The surface that the binder covered on this hydrolase was made of two helical stretches and the loops beside them, with exposed hydrophobic side chains lying among arginines, lysines and acidic residues. The binder was a helical minibinder of 91 residues. Every structure and binding change described here came from computation, and none was observed experimentally.

Target sequence: MSIRLIATDMDGTFLNNEHDYDHHRFKKVFDKLTKNGVQLVAASGSSYPRLRREFAAVADQMIFISQNGSVIHYGDELIDCFPLHHDDLRAVLVALTRLYGDDDINQLVISGPTTSFVDQSMDEKNFAIVKLFYENVKRVPNLQDIFKYPLNEPLTKISVNFADHIDITNVTSELDNLLPANLIMENSGFNTELIGDAHATKRNALMAIASQFNLRQNEIMTFGDNENDLGMLTLTSHSYAMKNAALPIRLAASNVTRLTNQESGVLDTIEHYFDFSH

Starting binder: SKMTADDFLDEIDEILEEAEEELEDEQAESIEDFVDNVKDIFDNGDDDDLEDEFLDLNFKFFFKLKKKDPEAFDYFIRVVMLWYKYEEENE

Predicted starting complex, target first:
């Protein structure tokens, strides 16, 4: 028995469709994993504060891959990230200024692992909207000068929400051509583009964890249900696509769970793999 | 002076009354539903989970209203702004 780390995706995998899970059953499984020296990792597109809150009772003993791989915490400690470099961030800000006017962009947000920053000139309506999607939002005197302020953490993501009159398909072609080569732009829907390090993926974050904890790929078990999980699902022969995943995802993983996310399929699989009694 | 809990509840009711006067009945019902849920969270929410309950509620209404109901969306955002004003003044 060689599994030392289990990484699970959240939405569509660990969480049911009501964005919850069986907390009593989880606690029992978690205690048995801990007793056997098995580290649990949660991986999500969500921010670290939101992801941590999902597991508040045991968070200090977990590893969190947040922002789709950009940020890694062990409990409350930032242990790795894929930062935006000053020149790359400046190049993005210059490109945005070159292509778009003040009325073309509703919100420009630059985020670190726990804090998001906006220009102090952002109006109260847009600021309230940003606070719905980002934690610990702070205003700075001039967002173009973000690196001149005392930051307590690296910066990892740029989010741009474009006004409704902007055709997002034109944004993809025009802005992408001006991005530094090591950055990637991903549409998150709702006229929003997310810009970050092209290497910040759930797979690469998991490999960084494996390196830091001296783990081999065959000591890692993974769970996922969607295309952004394929990197984790092809990492190891102990990978599990969820029963509810689309056929291409199920074919890419080495195994398929017996049960769906609605039936606690991740917990069921762990209990059976380790022969945990109910 | 700082906004009290009674001030918050009074101002949220004023926003709802304005919405009921200005919006079509179906749109106003959406805002009433949202306001009722905000009041329930405000009055009865667990202190440890209060922010999360508010954010979950807002996520459900945000995309529904922004896409389908832009006039109602403005009233929704005014309630959100009032909540954050109250939180900032009373933290």
């Amino acid at each position: 028995m060689s599994i030392r780390l289990i990484a699970t995706d959240m939405d569509g995998t660990f969480l049911n469709n009501e964005h919850d899970y069986d907390h009593h059953r989880f606690k029992k499984v978690f205690d048995k994993l801990t007793k056997n020296g098995v580290q649990l990792v949660a991986a999500s597109g969500s921010s670290y504060p939101r992801l941590r809150r999902e597991f508040a009772a045991v968070a200090d003993q977990m590893i969190f891959i947040s922002q789709n791989g950009s940020v890694i915490h062990y409990g409350d400690e930032l242990i790795d990230c894929f930062p935006l470099h000053h020149d790359d961030l400046r190049a993005v800000l210059v490109a945005l200024t070159r292509l778009y006017g003040d009325d073309d962009i509703n919100q420009l947000v630059i985020s670190g692992p726990t804090t998001s920053f906006v220009d102090q000139s952002m109006d109260e309506k847009n600021f309230a909207i940003v606070k719905l999607f980002y934690e610990n939002v702070k205003r700075v005197p001039n967002l173009q000068d973000i690196f001149k302020y005392p930051l307590n953490e690296p910066l990892t993501k740029i989010s741009v929400n474009f006004a409704d009159h902007i055709d997002i398909t034109n944004v993809t072609s025009e802005l992408d051509n001006l991005l530094p080569a090591n950055l990637i732009m991903e549409n998150s829907g709702f006229n929003t583009e997310l810009i970050g390090d092209a290497h910040a993926t759930k797979r690469n974050a998991l490999m960084a964890i494996a390196s830091q904890f001296n783990l081999r790929q065959n000591e890692i078990m993974t769970f996922g249900d969607n295309e952004n999980d394929l990197g984790m699902l092809t990492l190891t022969s102990h990978s599990y696509a969820m029963k509810n995943a689309a056929l291409p995802i199920r074919l890419a993983a080495s195994n398929v769970t017996r049960l769906t996310n609605q039936e606690s399929g991740v917990l069921d699989t762990i209990e059976h793999y380790f022969d945990f009694s109910h | 002076s700082k906004m009290t809990a009674d001030d918050f509840l009074d101002e949220i009711d004023e926003i709802l009354e304005e919405a009921e006067e200005e919006l079509e009945d179906e749109q106003a019902e959406s805002i009433e539903d949202f306001v009722d849920n905000v009041k329930d969270i405000f009055d009865n929410g667990d202190d440890d989970d209060l922010e999360d309950e508010f954010l979950d509620l807002n996520f459900k209404f945000f995309f529904k209203l922004k896409k389908k109901d832009p006039e109602a969306f403005d009233y929704f955002i005014r309630v959100v702004m009032l909540w954050y004003k109250y939180e900032e003044e009373n933290e």

At the outset, the binder's third helix laid L55, N58, F59, F62 and F63 across a patch formed by target I129, L132, F133 and F190, while its D52 paired with target R53. The fourth helix ran along the target from E124 to L132, with salt bridges from binder D74 to target K125 and from binder E88 to target K131.

The first candidate combined F62Y and I77P. Binder F62 had rested against target I129, L132 and F133, and I77 against target K125 and I129. With this pair, predicted binding got worse, and the starting design remained the running best. The variant could not be placed reliably on the target. A proline probably disturbed the fourth helix, and a hydroxyl may have been unwelcome in the hydrophobic patch, but the two effects could not be separated.

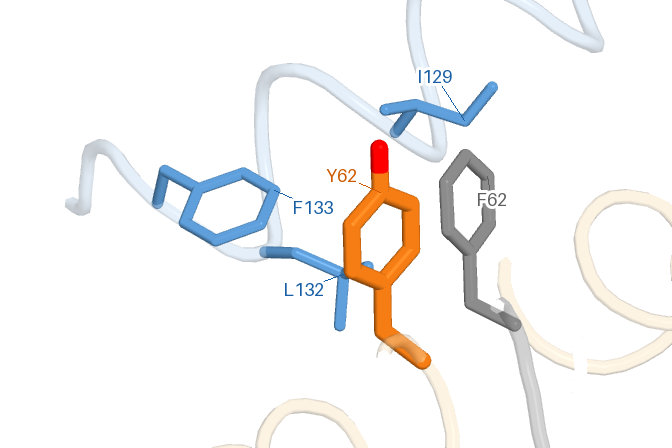
F62Y beside target I129, L132 and F133, with the old side chain in gray, the new one in orange and the target's residues in blue. The close-ups each come from a single predicted structure, whose polar contacts are dashed; some don't hold up in repeat predictions, and the text doesn't count them.

Next came F59Y with K68N. Binder F59 had touched target F133, whereas K68 had no consistent partner. Introducing them raised predicted binding, and both were kept. Y59 retained target F133 and also reached H19 and R50, binder Y84 picked up target A128, and N68 stayed out of contact. Tyrosine plausibly suited this boundary between hydrophobic and polar surface, although a contribution from K68N could not be excluded.

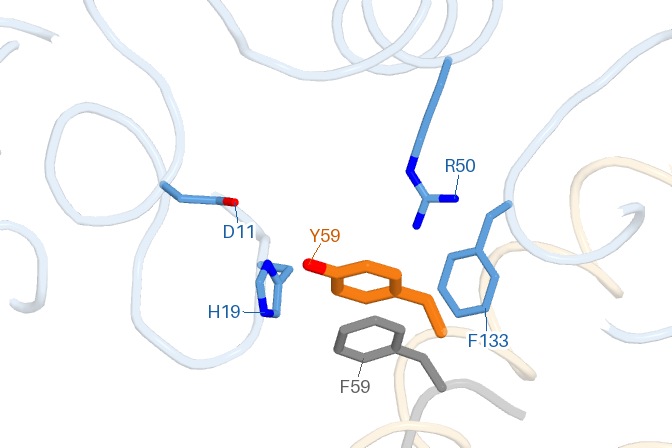
F59Y with target D11, H19, R50 and F133.

The following candidate carried D25E, L55E, F63E and Y84F. In the binder, D25 had been away from the interface, and L55 had only grazed target R53, K131, L132 and E135. F63 had lain against target F133 and F190, and Y84 against target A128 and K131. According to the prediction, this variant bound far worse than the running best, and it was dropped. No dependable complex emerged. Putting carboxylates beside hydrophobic surface, especially at position 63, seemed a likelier cause than the two conservative replacements.

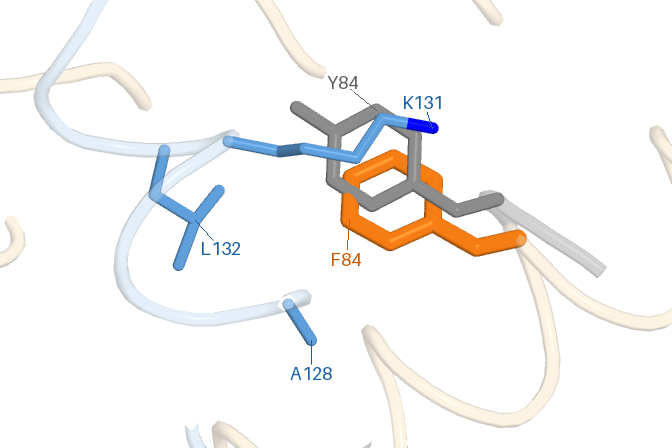
Y84F with target A128, K131 and L132.

L55W was then tried alone, replacing the leucine that skimmed target R53, K131, L132 and E135. Its predicted binding outperformed the running best, and it was carried forward. The tryptophan settled against target P49, R50, R53, L132, Y134 and E135 and hydrogen bonded to the backbone of K131 and L132. Binder F62 lost target I129, and binder V80 lost target L132. The broad indole apparently filled space that leucine had left open, while also supplying a hydrogen bond donor.

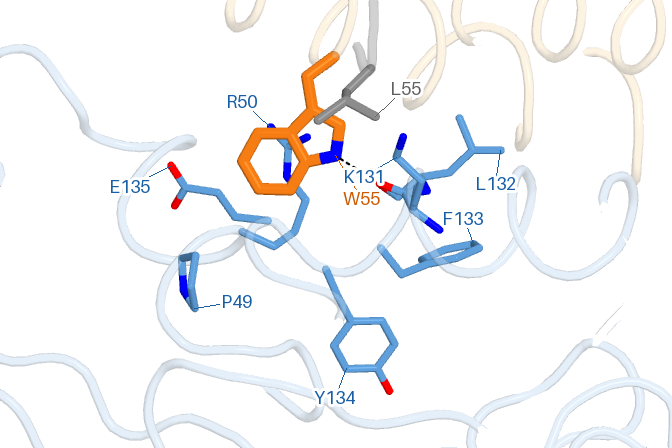
L55W among target P49, R50, K131, L132, F133, Y134 and E135.

D52N, D56N, I77L and R78D arrived together. Binder D52 had touched target R53 but sat near the like charge of target E135, and D56 had formed salt bridges with target R50 and R53. I77 had contacted target K125 and I129, and R78 had no steady partner. Here predicted binding got better, and all four were retained.

N52 hydrogen bonded to target R53, N56 only brushed target R50, L77 kept the isoleucine's partners, and D78 formed a salt bridge with target K125. Binder F62 regained target I129, while W55 gave up target P49, Y134 and its bond to the K131 backbone. Relief of repulsion at position 52 and the charge reversal at 78 may have outweighed the lost salt bridges, but no single replacement could be credited.

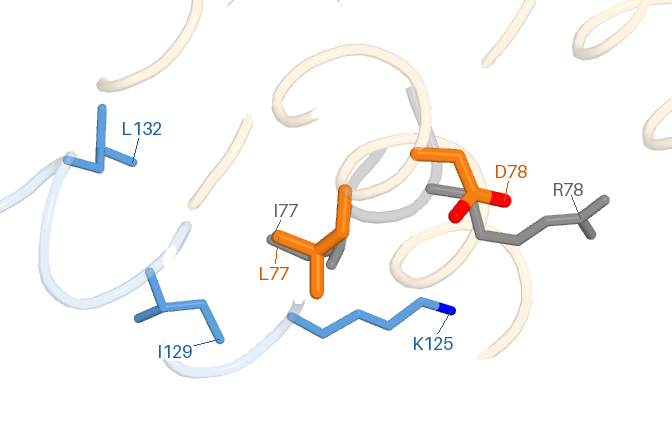
I77L and R78D with target K125, I129 and L132.

Another candidate brought K60G, F62M, D74E and Y84D. Binder K60 had touched target E18, and F62 had covered target I129, L132 and F133. D74 had paired with target K125, and Y84 had leaned on target A128 and K131. Introducing these sharply lowered predicted binding, so none was kept. The binder's position became uncertain. Glycine tends to weaken a helix, and losing the aromatic rings probably removed much of the hydrophobic contact as well.

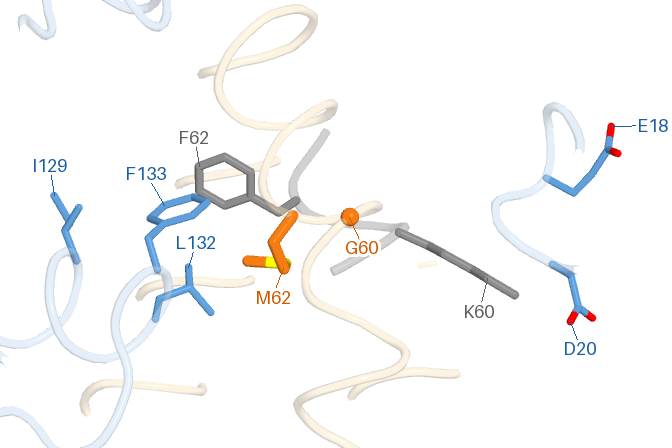
F62M and K60G with target E18, D20, I129, L132 and F133.

Y59I, F62W, D74E and D78Y followed. Binder Y59 had spanned target H19, R50 and F133, F62 had sat on target I129, L132 and F133, and both aspartates had paired with target K125. The variant was predicted to bind much less well than the running best and was set aside. It had no trustworthy placement to inspect. Reshaping neighboring aromatic positions may have spoiled the fit around target F133, while tyrosine at 78 could not preserve a salt bridge.

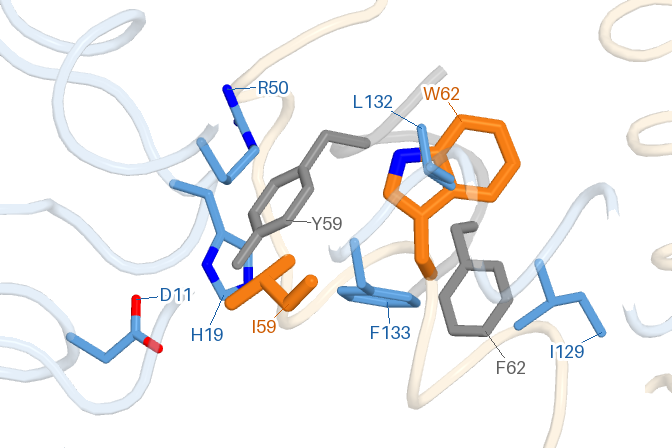
Y59I and F62W, laid onto the earlier design's pose, with target D11, H19, R50, I129, L132 and F133.

Y59F was then paired with Y84E, exchanging the binder tyrosine that touched target H19, R50 and F133 and the one that touched target A128 and K131. Computed binding fell well short of the running best, and both tyrosines stayed. F59 held target R50 and F133 but lost H19. E84 made a salt bridge with target K131 but lost A128. The new ion pair may have been poor compensation for nonpolar contact, though the missing hydroxyl at 59 could also have mattered.

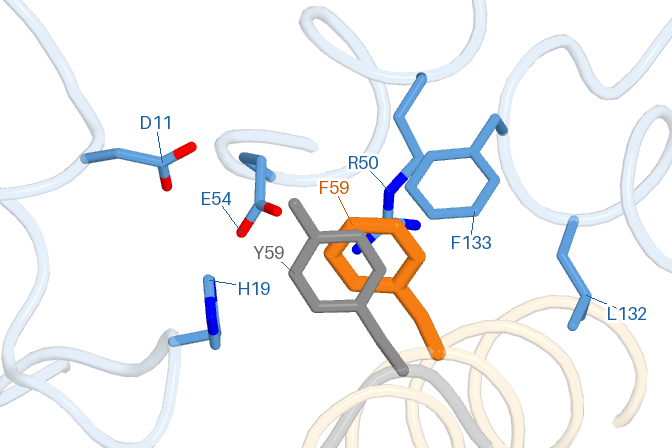
Y59F with target D11, H19, R50, E54, L132 and F133.

The next set was N52R, Y59H, F62H and Y84N. Binder N52 had hydrogen bonded to target R53, Y59 and F62 had shared target F133 along with its surroundings, and Y84 had contacted target A128 and K131. With these, modelled binding got far worse, and the set was discarded. No convincing arrangement of the complex was found. An arginine facing target R53 probably introduced repulsion, and the other replacements put smaller, more polar side chains where large rings had been.

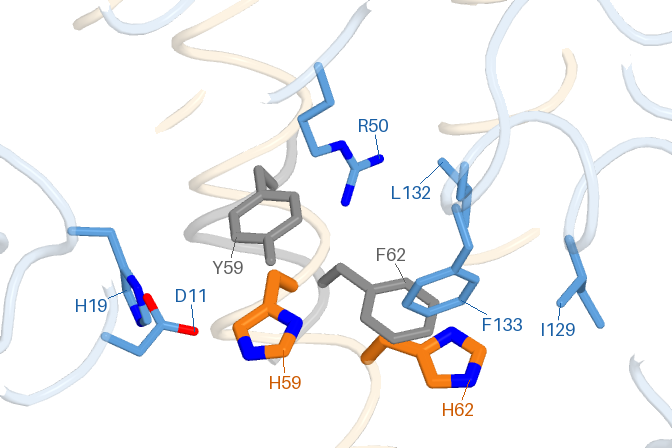
Y59H and F62H with target D11, H19, R50, I129, L132 and F133.

Y84I was tested by itself, at the binder tyrosine lying against target A128 and K131. The replacement raised predicted binding and joined the running best. Isoleucine kept both partners. On the binder's third helix, N56 and the backbone of W55 gained hydrogen bonds to target R50, and N56 met target R53, while W55 lost target E135 and Y59 lost target H19. A compact hydrophobic side chain may have fitted better against the alanine and the lysine's aliphatic stem, letting the binder settle a little differently.

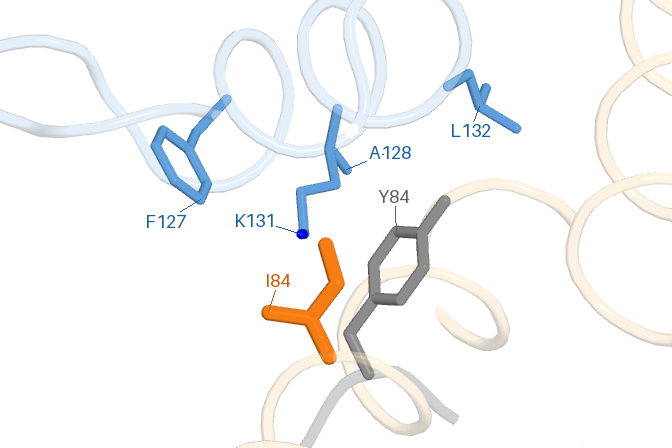
Y84I with target F127, A128, K131 and L132.

E51H, N52D, F73Y and V80A were made together. Binder E51 had formed a salt bridge with target R53, and N52 a hydrogen bond to the same arginine. F73 had lightly touched target I129, and V80 had grazed target A128 and L132. According to the prediction, the variant bound far worse than the running best, and it went no further. Its binding mode was unresolved. Losing the glutamate's salt bridge and restoring a negative charge near target E135 were plausible causes, neither of them isolated.

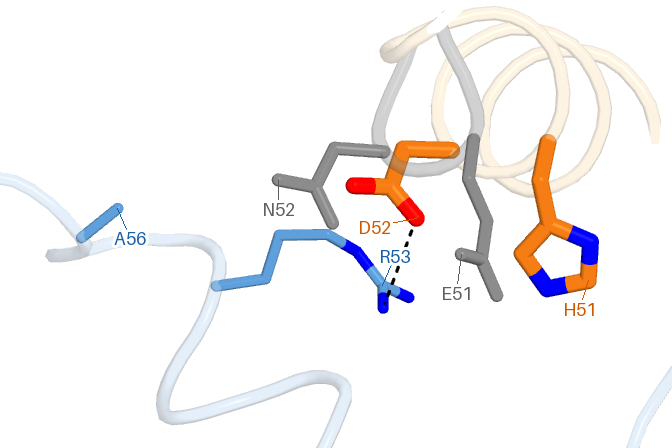
N52D and E51H with target R53 and A56.

W55L and L77I restored the starting residues at those positions. Binder W55 had contacted target R53, K131 and L132, with a hydrogen bond from its backbone to target R50, and L77 had touched target K125 and I129. In the computation, this variant greatly underperformed the running best and was not adopted. L55 reached only target L132 and E135, and binder E51 lost its salt bridge to target R53, whereas I77 kept the same partners. Given the earlier predicted gain from L55W alone, removing the indole was the likelier cause.

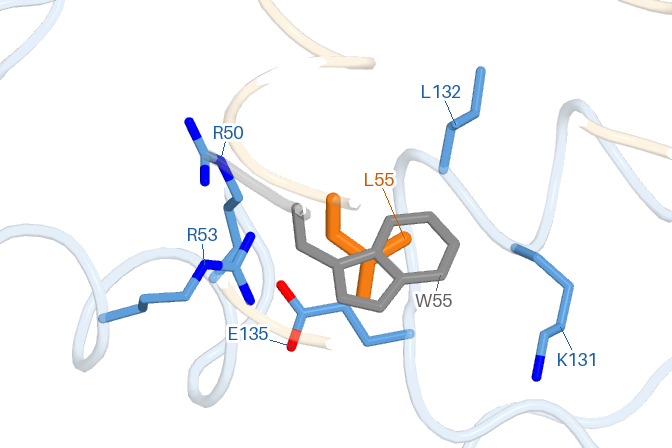
W55L with target R50, R53, K131, L132 and E135.

A further candidate held V38T, N58F, K60R and L82A. Binder N58 had touched target L132, and K60 had lain against target H19 and D20, forming a salt bridge with the latter. V38 and L82 had no lasting target contacts. Predicted binding became much worse, leaving the running best unchanged. The complex was too uncertain for contacts to explain this. Phenylalanine might have crowded target L132, or the replacements at 38 and 82 might have loosened the binder's own fold.

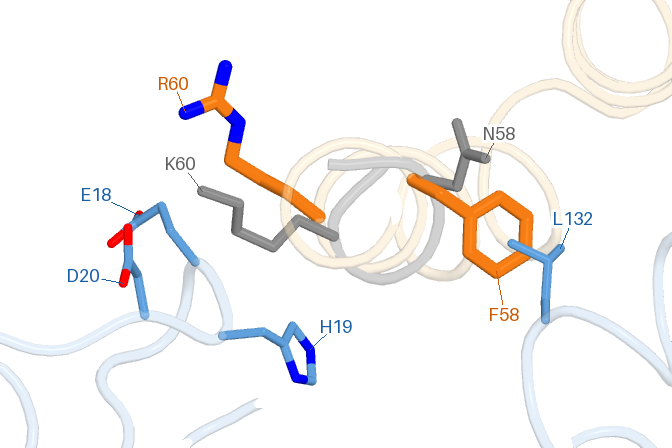
K60R and N58F, laid onto the earlier design's pose, with target E18, H19, D20 and L132.

Then came N52E, Y59W, F73L and L77D. Binder N52 had hydrogen bonded to target R53, and Y59 had rested on target R50 and F133. F73 had brushed target I129, and L77 had covered target K125 and I129. Introducing the group lowered predicted binding steeply, and it was not retained. The binder found no well-defined position. An aspartate against target I129 would probably have been costly to bury, though the added bulk at 59 or the charge at 52 could have contributed.

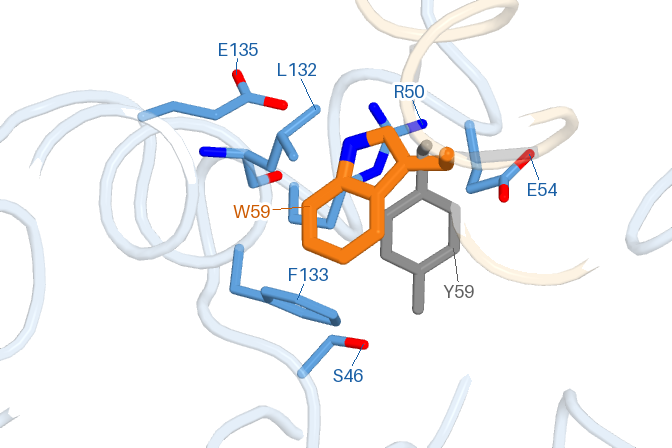
Y59W, laid onto the earlier design's pose, with target S46, R50, E54, L132, F133 and E135.

F63L was a single replacement of the binder ring that touched target H19, F133 and F190. It was predicted to bind far worse than the running best, so phenylalanine stayed. Leucine kept target F133 and F190 but lost H19, and the binder shifted. Its K60 gained a hydrogen bond to target H19, and its F73 met target L132 and F133, but its E51 lost the salt bridge to target R53 and its N52 left that arginine altogether. Hydrophobicity alone was apparently insufficient here, and the ring's size and flatness may have kept the whole helix in register.

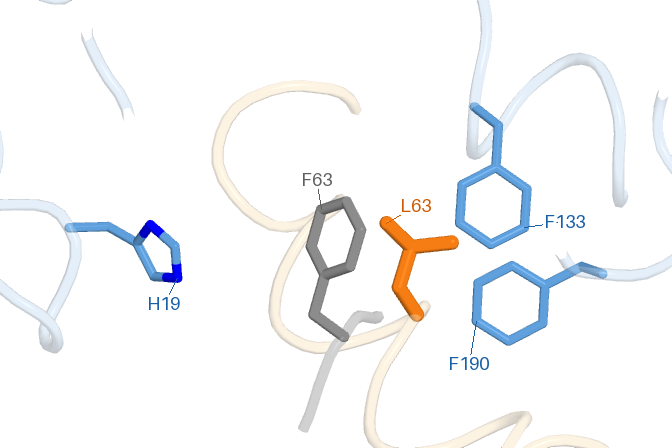
F63L with target H19, F133 and F190.

The best design overall was therefore the one completed by Y84I, which also carried D52N, L55W, D56N, F59Y, K68N, I77L and R78D. It was predicted to bind far better than the start, with a confidently modelled interface.

Final binder: SKMTADDFLDEIDEILEEAEEELEDEQAESIEDFVDNVKDIFDNGDDDDLENEFWNLNYKFFFKLKKNDPEAFDYFLDVVMLWIKYEEENE

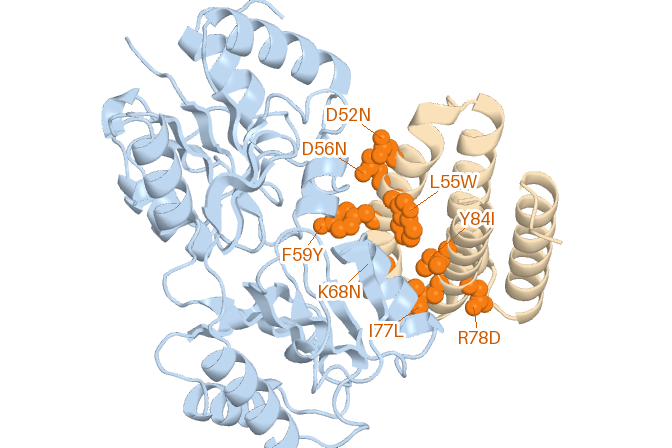
The whole final complex, with the target in pale blue, the binder in pale orange and the side chains that differ from the start as orange spheres.

Taken together, the predictions favored an aromatic face on the binder's third helix, covering target L132 and F133 and extending to H19, I129 and F190. The clearest preferences, each from a single replacement, were for tryptophan over leucine at binder position 55, phenylalanine over leucine at 63, and isoleucine over tyrosine at 84, opposite target A128 and K131. Y59 and F62 completed the aromatic face, and L77 and M81 on the fourth helix covered target E124, K125 and I129, although the evidence for these was less direct.

Polar side chains were favored around the rim, with binder E51 and the neutral N52 and N56 engaging target R50 and R53, and binder K60 pairing with target D20. The things to avoid were smaller side chains at 55 and 63 and, judging from grouped replacements, proline or glycine in the contact helices and charged or small polar residues at the hydrophobic positions, even where a new salt bridge was on offer.